Fitting a minibinder to a Veillonella DUF1828 protein

The starting design is a 71-residue minibinder that lays its third and fourth helices across the strands and loops of its target, a DUF1828 domain-containing protein from Veillonella. Every structure and binding verdict here comes from prediction rather than experiment.

The target sequence: MNDIKIELIEKFDRWYEFSIYMRAGDFSGKTNFGIMFSDYEKLICDIEKMYMELEGEFLINYEDSDDYVKARFKKYGHLEISAQLGGSWNENFVRLLMHTDQTMLGIILQQLKQLSR

The starting binder: SEEIEAVEAVLKAKTDEDVREALSELAKVAEAKGDDQTLKVVKYAQRLVDAGKRKEAKRAMRRLLKVLREQ

The two are predicted to dock like this:
Amino acid sequence: MNDIKIELIEKFDRWYEFSIYMRAGDFSGKTNFGIMFSDYEKLICDIEKMYMELEGEFLINYEDSDDYVKARFKKYGHLEISAQLGGSWNENFVRLLMHTDQTMLGIILQQLKQLSR
Amino acid sequence: SEEIEAVEAVLKAKTDEDVREALSELAKVAEAKGDDQTLKVVKYAQRLVDAGKRKEAKRAMRRLLKVLREQ
Repeated sequence: MNDIKIELIEKFDRWYEFSIYMRAGDFSGKTNFGIMFSDYEKLICDIEKMYMELEGEFLINYEDSDDYVKARFKKYGHLEISAQLGGSWNENFVRLLMHTDQTMLGIILQQLKQLSR
Repeated sequence: SEEIEAVEAVLKAKTDEDVREALSELAKVAEAKGDDQTLKVVKYAQRLVDAGKRKEAKRAMRRLLKVLREQ
């Protein structure tokens, strides 16, 4: 079972702090990310384009951290989402891989848009 | 600037106790300047340190530093 939840932690003057939870099968993880407003607007635009075209990729990463969420369209409209959540190899973390489609991308887009509400 | 120096002190601190002390000093500087946004970030970072999440607190401080340097 695959799941993703993106939730606002706090809105600061120029950036959002938010969490990403992901589950792929029996493995799940959650970590915090921050995004400056300008990078957020670009991310939203990039994902909207990905959704319309069913191609392309996005990357959410964390400054000075190995944590990330990356989504990339493959052949035939398959969406590959990979992530590392929780930290580096000297910490507890999970590495996840999801094989999904544009339905999950739509869920991600909707949840990311709710950070700015 | 005094706020930038105080944020840099948080980032250089090596223990939870030193980070807490540096955050307290940054809070005083922000309060003196009436900088409510920096104070809000400091309070968030303090909650993170209290929850054992010192790395996440420092990541928030690095974002704050970026914002302060652009002013």

From helix 3, the binder's Gln37, Lys40, Val41 and Tyr44 meet the target between Ile9 and Glu17. From helix 4, Arg63 and Val67 rest on the target's Trp15, while Lys55, Arg62 and Glu70 form salt bridges. Each round mutates the best design so far, the incumbent, and only an improvement replaces it.

1. With glutamine 37 to asparagine and lysine 66 to alanine, is predicted binding better than the incumbent's, worse or the same? About the same. Asparagine is a shorter amide that still rests on the target's Asp13 and hydrogen-bonds to its backbone. Position 66 only grazes the target's Met36 either way. Neither mutation is kept.

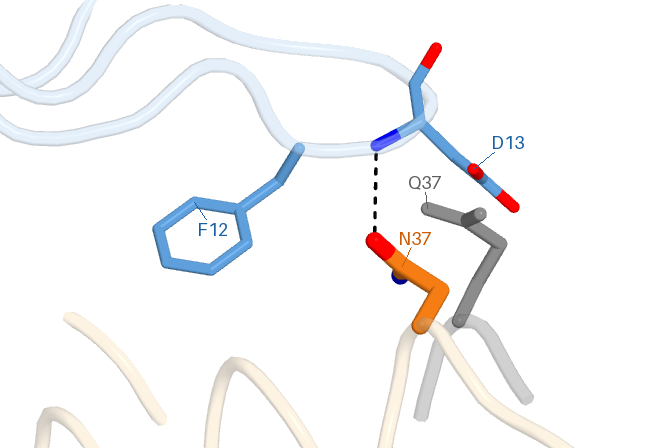
Glutamine 37 to asparagine, with the old side chain in gray, the new one in orange and the target's Phe12 and Asp13 in blue. These views use one predicted model apiece and draw its polar contacts as dashes; the discussion ignores those that don't recur across predictions.

2. Are tyrosine 44 to asparagine and arginine 62 to lysine expected to enhance affinity or reduce it? They are expected to reduce it greatly. Tyrosine lies against the target's Ile9, Phe12 and Glu17 and hydrogen-bonds to Glu17, whereas asparagine reaches only Phe12. Lysine preserves the salt bridge to the target's Asp64, so the missing ring is the likelier cause.

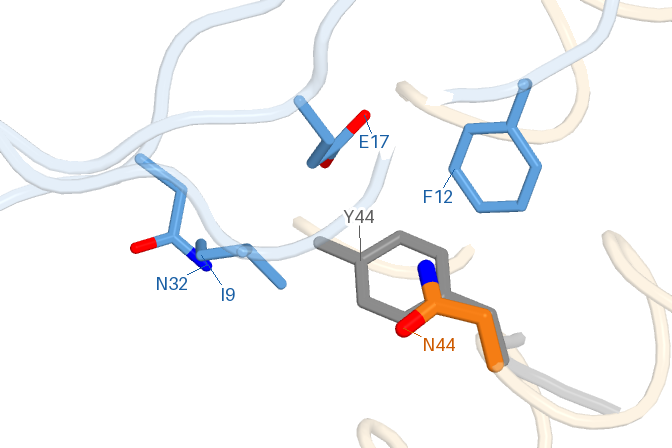
Tyrosine 44 to asparagine, beside the target's Ile9, Phe12, Glu17 and Asn32.

3. Up, down or flat: predicted binding after leucine 48 to valine and arginine 63 to glutamate? Down. Position 48 loses its faint touch on the target's Asn32. Reversing the charge at 63 removes a salt bridge to the target's Glu17, which would probably repel the new acid. The binder sits differently, with its glutamate pairing with the target's Arg14 and lying against Trp15 and Met36.

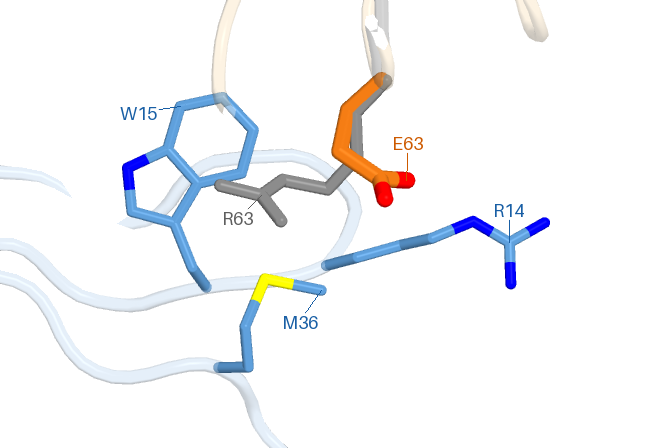
Arginine 63 to glutamate near the target's Arg14, Trp15 and Met36, with the old binder overlaid on the new pose.

4. After lysine 40 to leucine and tyrosine 44 to alanine, is the binder predicted to hold on as well as before? No, far less well. Leucine cannot reproduce the lysine's salt bridge to the target's Glu10, and alanine has no ring to cover the target's Ile9 and Phe12. The variant cannot be placed reliably, so this explanation rests on the old contacts.

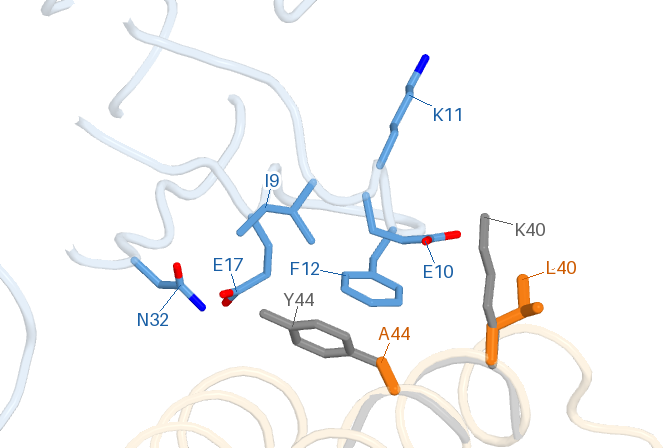
Lysine 40 to leucine and tyrosine 44 to alanine, overlaid on the earlier pose near the target's Ile9, Glu10, Phe12 and Glu17.

5. Do lysine 55 to histidine and arginine 62 to glutamine weaken the modelled hold? No, it is essentially unaffected. Two salt bridges give way to milder contacts: histidine leans on the target's Glu91, and glutamine hydrogen-bonds to its Asp64. The binder's Arg59 loses a hydrogen bond, while its Glu56 and Lys66 gain packing that may compensate. The incumbent stays.

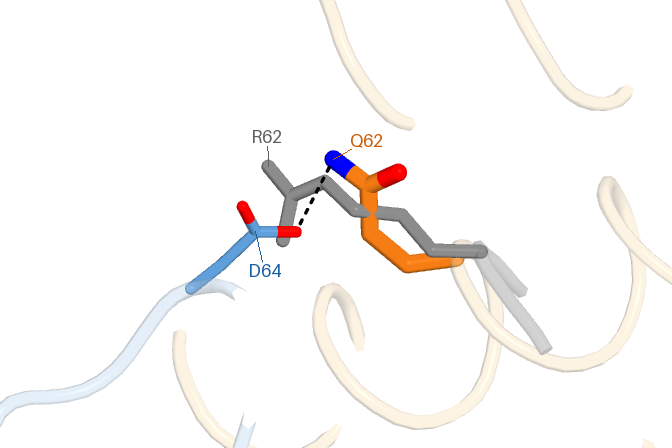
Arginine 62 to glutamine, beside the target's Asp64.

6. Is a variant with tyrosine 44 to glutamate and arginine 59 to phenylalanine predicted to bind better, worse or the same? Far worse. Glutamate makes no lasting contact, plausibly because it brings a negative charge toward the target's Glu17. The binder shifts, and position 59, formerly on the target's Tyr62 and Ser65, now meets its Glu17, Asn32, Phe33, Gly34 and Tyr62. That new packing does not rescue the pair.

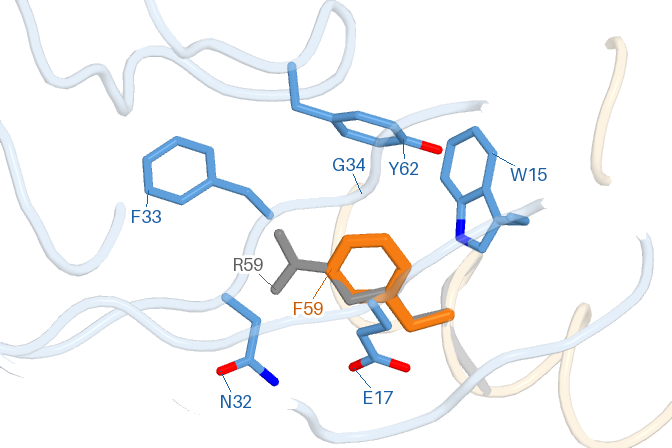
Arginine 59 to phenylalanine near the target's Glu17, Asn32, Phe33, Gly34 and Tyr62, with the old binder overlaid on the new pose.

7. Should we expect glutamine 37 to isoleucine and leucine 64 to phenylalanine to enhance affinity or reduce it? Neither, by this prediction. Isoleucine still touches the target's Asp13 but cannot hydrogen-bond to it. Phenylalanine settles against the target's Trp15, which leucine only brushed. The loss and gain may cancel, or both may be minor, and neither mutation is carried forward.

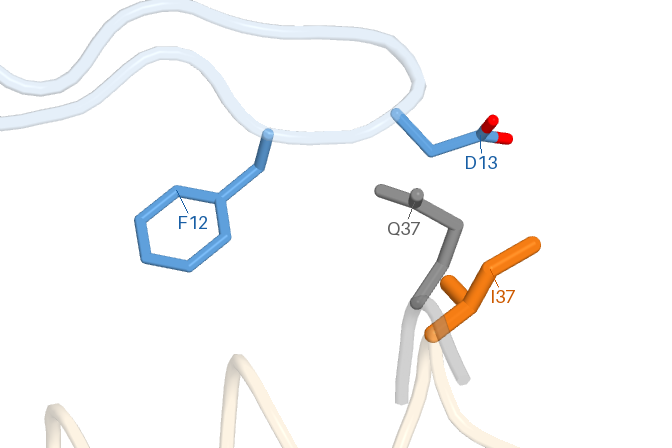
Glutamine 37 to isoleucine, beside the target's Phe12 and Asp13.

8. Does computed binding go up, go down or stay flat with lysine 40 to glutamate and valine 41 to asparagine? Sharply down. No dependable pose emerges, but the old contacts suggest two problems. An acid replaces the positive partner of the target's Glu10, and a polar amide replaces a nonpolar group against its Phe12 and Trp15.

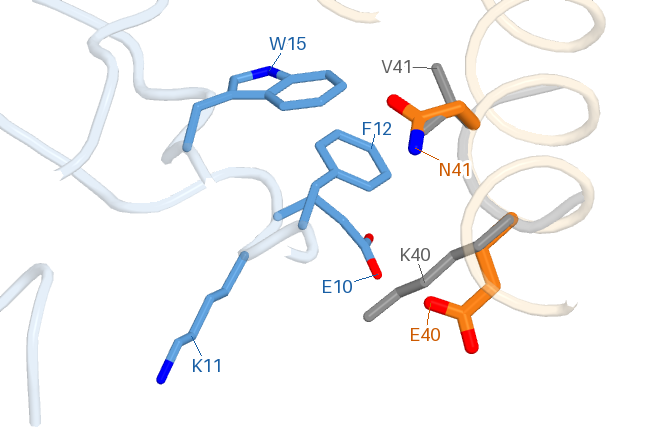
Lysine 40 to glutamate and valine 41 to asparagine, overlaid on the earlier pose near the target's Glu10, Lys11, Phe12 and Trp15.

9. With tyrosine 44 to methionine alone, does the modelled binder hold on as well as before? No, it holds on less well. Methionine still reaches the target's Phe12 and Glu17 but gives up Ile9 and the hydrogen bond to Glu17. Although the binder's Lys66 picks up the target's Met36, a flexible nonpolar chain seems an incomplete substitute for a ring with a hydroxyl.

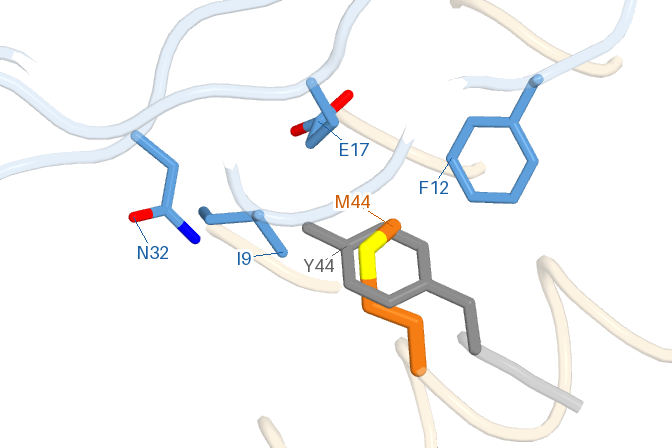
Tyrosine 44 to methionine, beside the target's Ile9, Phe12, Glu17 and Asn32.

10. Do valine 41 to phenylalanine and arginine 63 to phenylalanine reduce the predicted hold? Yes, greatly. Both rings find contacts, with 41 extending to the target's Glu17 and 63 to its Ile35 and Met36. However, the salt bridge to Glu17 disappears, the binder's Tyr44 leaves the target's Phe12, and the binder's Arg59 and Val67 also lose contacts. The added bulk may be displacing its neighbors.

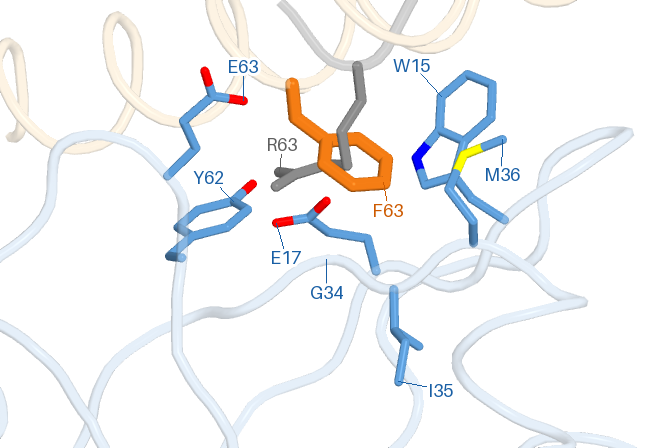
Arginine 63 to phenylalanine, among the target's Trp15, Glu17, Gly34, Ile35, Met36 and Tyr62.

11. Do tyrosine 44 to proline and lysine 55 to tyrosine leave predicted binding better, worse or the same? Far worse. The mutations remove the ring that covers the target's Ile9 and Phe12 and the charge that pairs with its Glu91. Proline may also distort helix 3, since it cannot donate a backbone hydrogen bond. The variant's placement is too uncertain to reveal new contacts.

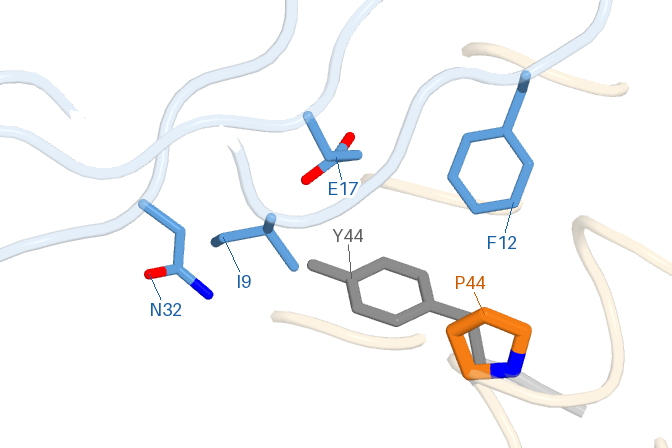
Tyrosine 44 to proline, overlaid on the earlier pose near the target's Ile9, Phe12, Glu17 and Asn32.

12. Are glutamine 37 to asparagine and valine 41 to alanine expected to enhance affinity or reduce it? They are expected to enhance it, and both join the incumbent. Asparagine stays on the target's Asp13, though without the hydrogen bond, and alanine still touches its Phe12 and Trp15. Smaller side chains may let helix 3 sit more comfortably, but the contacts show no obvious gain and neither mutation is tested alone.

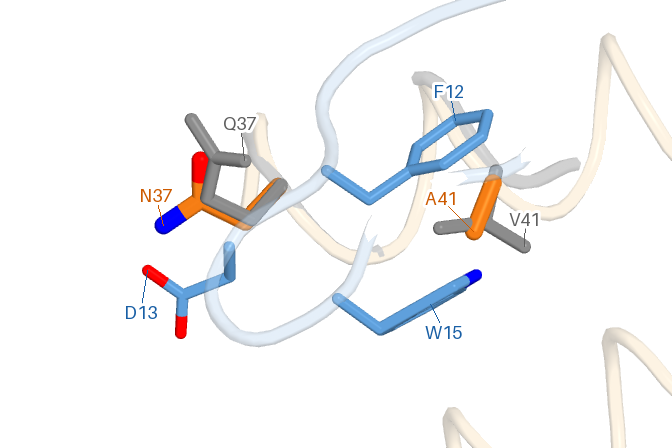
Valine 41 to alanine and glutamine 37 to asparagine, beside the target's Phe12, Asp13 and Trp15.

13. Up, down or flat: modelled binding after tyrosine 44 to valine and valine 67 to histidine? Far down. Histidine keeps position 67 against the target's Arg14 and Trp15, but the short valine at 44 retains only the target's Phe12. The binder's Arg63 also loses a contact with the target's Met36. Losing the tyrosine again looks like the larger problem.

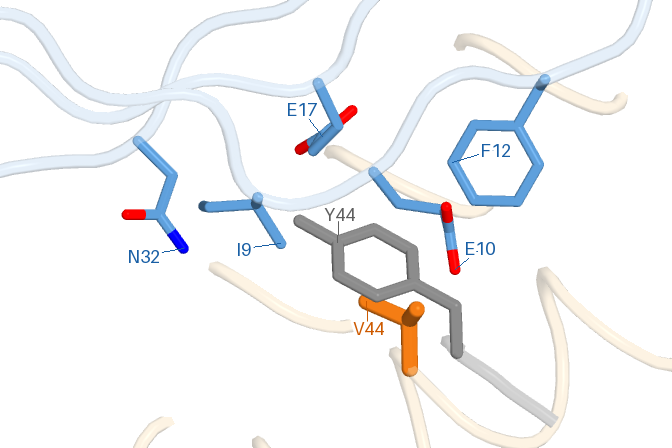
Tyrosine 44 to valine, beside the target's Ile9, Glu10, Phe12, Glu17 and Asn32.

14. After glutamate 56 to asparagine, is the binder predicted to hold on as well as before? Yes, and even better, so the mutation is kept. Glutamate skims the target's Thr31 and Asn32 from helix 4, and asparagine skims only Asn32, so the contacts do not explain the gain. Shedding a negative charge near an acid-rich surface is one possibility.

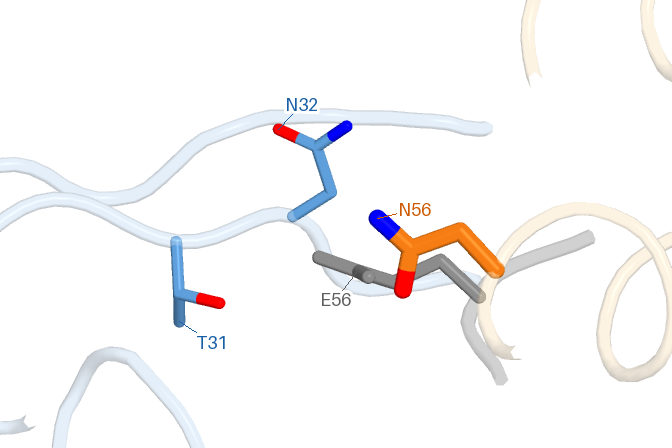
Glutamate 56 to asparagine, beside the target's Thr31 and Asn32.

15. Do lysine 40 to phenylalanine and glutamate 70 to phenylalanine loosen the computed hold? Yes, severely. In the incumbent, lysine pairs with the target's Glu10 and hydrogen-bonds to its Lys11 backbone, while glutamate pairs with its Arg14. Phenylalanine can make none of these bonds, which may be why no convincing bound arrangement appears.

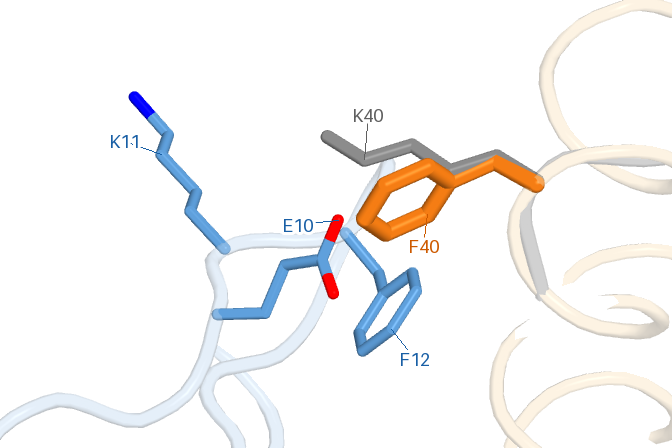
Lysine 40 to phenylalanine, overlaid on the earlier pose near the target's Glu10, Lys11 and Phe12.

16. With arginine 59 to glycine and arginine 63 to leucine, is predicted binding better, worse or the same? Better, and both mutations are kept. Glycine largely withdraws from the target's Asp64 and Ser65. Leucine gives up the salt bridge to the target's Glu17 but keeps Trp15, Gly34 and Met36 and adds Ile35. The binder's Tyr44 gains a hydrogen bond to the target's Asn32, and Val67 reaches the target's Met36. Leucine plausibly suits this nonpolar patch, though the credit belongs to the pair.

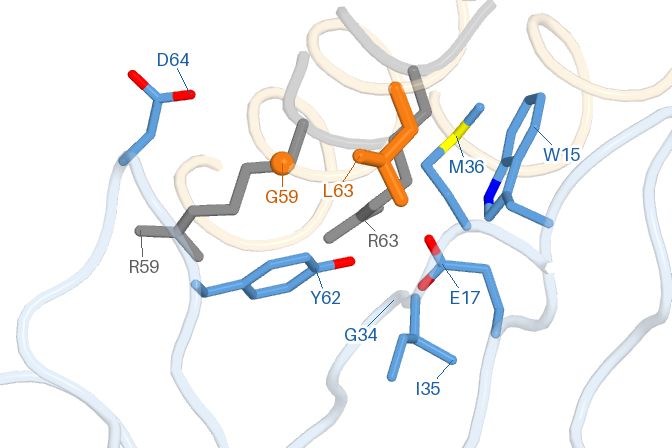
Arginine 63 to leucine and arginine 59 to glycine, among the target's Trp15, Glu17, Gly34, Ile35, Met36, Tyr62 and Asp64.

17. Should lysine 53 to serine and alanine 60 to leucine enhance affinity or reduce it? They are expected to reduce it greatly. Position 53, in a loop, loses only a glancing contact with the target's Asn32. Leucine presses on the target's Trp15, which alanine hardly reached. Despite new contacts from the binder's Asn37 and Leu48, its Tyr44 loses the target's Phe12 and the hydrogen bonds to Glu17 and Asn32, which suggests crowding.

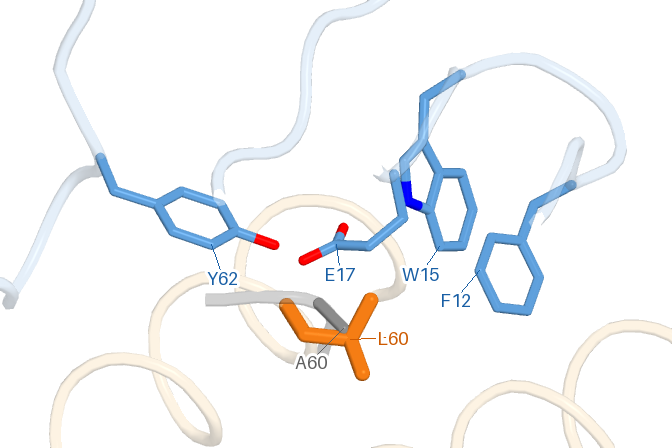
Alanine 60 to leucine, beside the target's Phe12, Trp15, Glu17 and Tyr62.

18. Is predicted binding up, down or flat after tyrosine 44 to phenylalanine and alanine 60 to methionine? Down. Without a hydroxyl, the ring cannot hydrogen-bond to the target's Glu17 and Asn32. It also leaves the target's Phe12, which methionine now touches along with Trp15 and Glu17. The binder's Asn37 and Asn56 gain hydrogen bonds, but its Lys55 loses a salt bridge and its Leu63 loses some packing. Either mutation could be responsible.

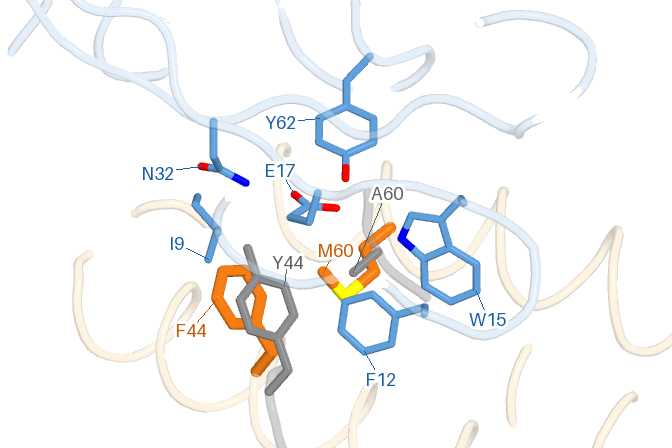
Tyrosine 44 to phenylalanine and alanine 60 to methionine, among the target's Ile9, Phe12, Trp15, Glu17, Asn32 and Tyr62.

The best design overall is the incumbent from round 16: SEEIEAVEAVLKAKTDEDVREALSELAKVAEAKGDDNTLKAVKYAQRLVDAGKRKNAKGAMRLLLKVLREQ

It carries glutamine 37 to asparagine, valine 41 to alanine, glutamate 56 to asparagine, arginine 59 to glycine and arginine 63 to leucine. It is predicted to bind far better than the start, with a confidently modelled interface.

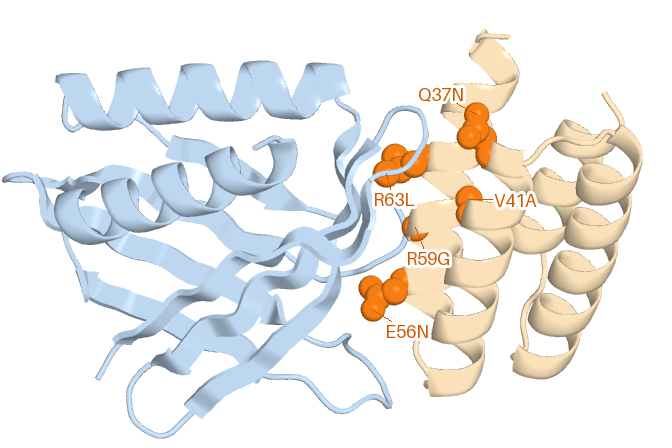
The final complex, with the target in pale blue, the binder in pale orange and the side chains that differ from the start as orange spheres.

So what does this target want? On the binder's helix 3, the predictions favor tyrosine at 44, with its ring on the target's Ile9 and Phe12 and hydrogen bonds to Glu17 and Asn32. Every variant replacing it fares worse, although only methionine is tested alone. They also favor lysine at 40, facing the target's Glu10, and a small nonpolar residue at 41 against its Phe12 and Trp15, with the caveat that these lessons come from paired mutations.

On helix 4, the predictions favor leucine at 63 together with glycine at 59, so that the binder's Leu63, Leu64 and Val67 form a nonpolar face over the target's Trp15. They prefer asparagine to glutamate at 56, where the final model shows a hydrogen bond to the target's Asn32 backbone, and position 60 appears best left small. Binder positions 37, 55, 62, 64 and 66 tolerate at least some change.

The designs that fare poorly put acids opposite the target's Glu10 or Glu17, proline in helix 3, or extra bulk at 41 or 60. New contacts alone do not earn better predicted binding, particularly when Tyr44 loses its own.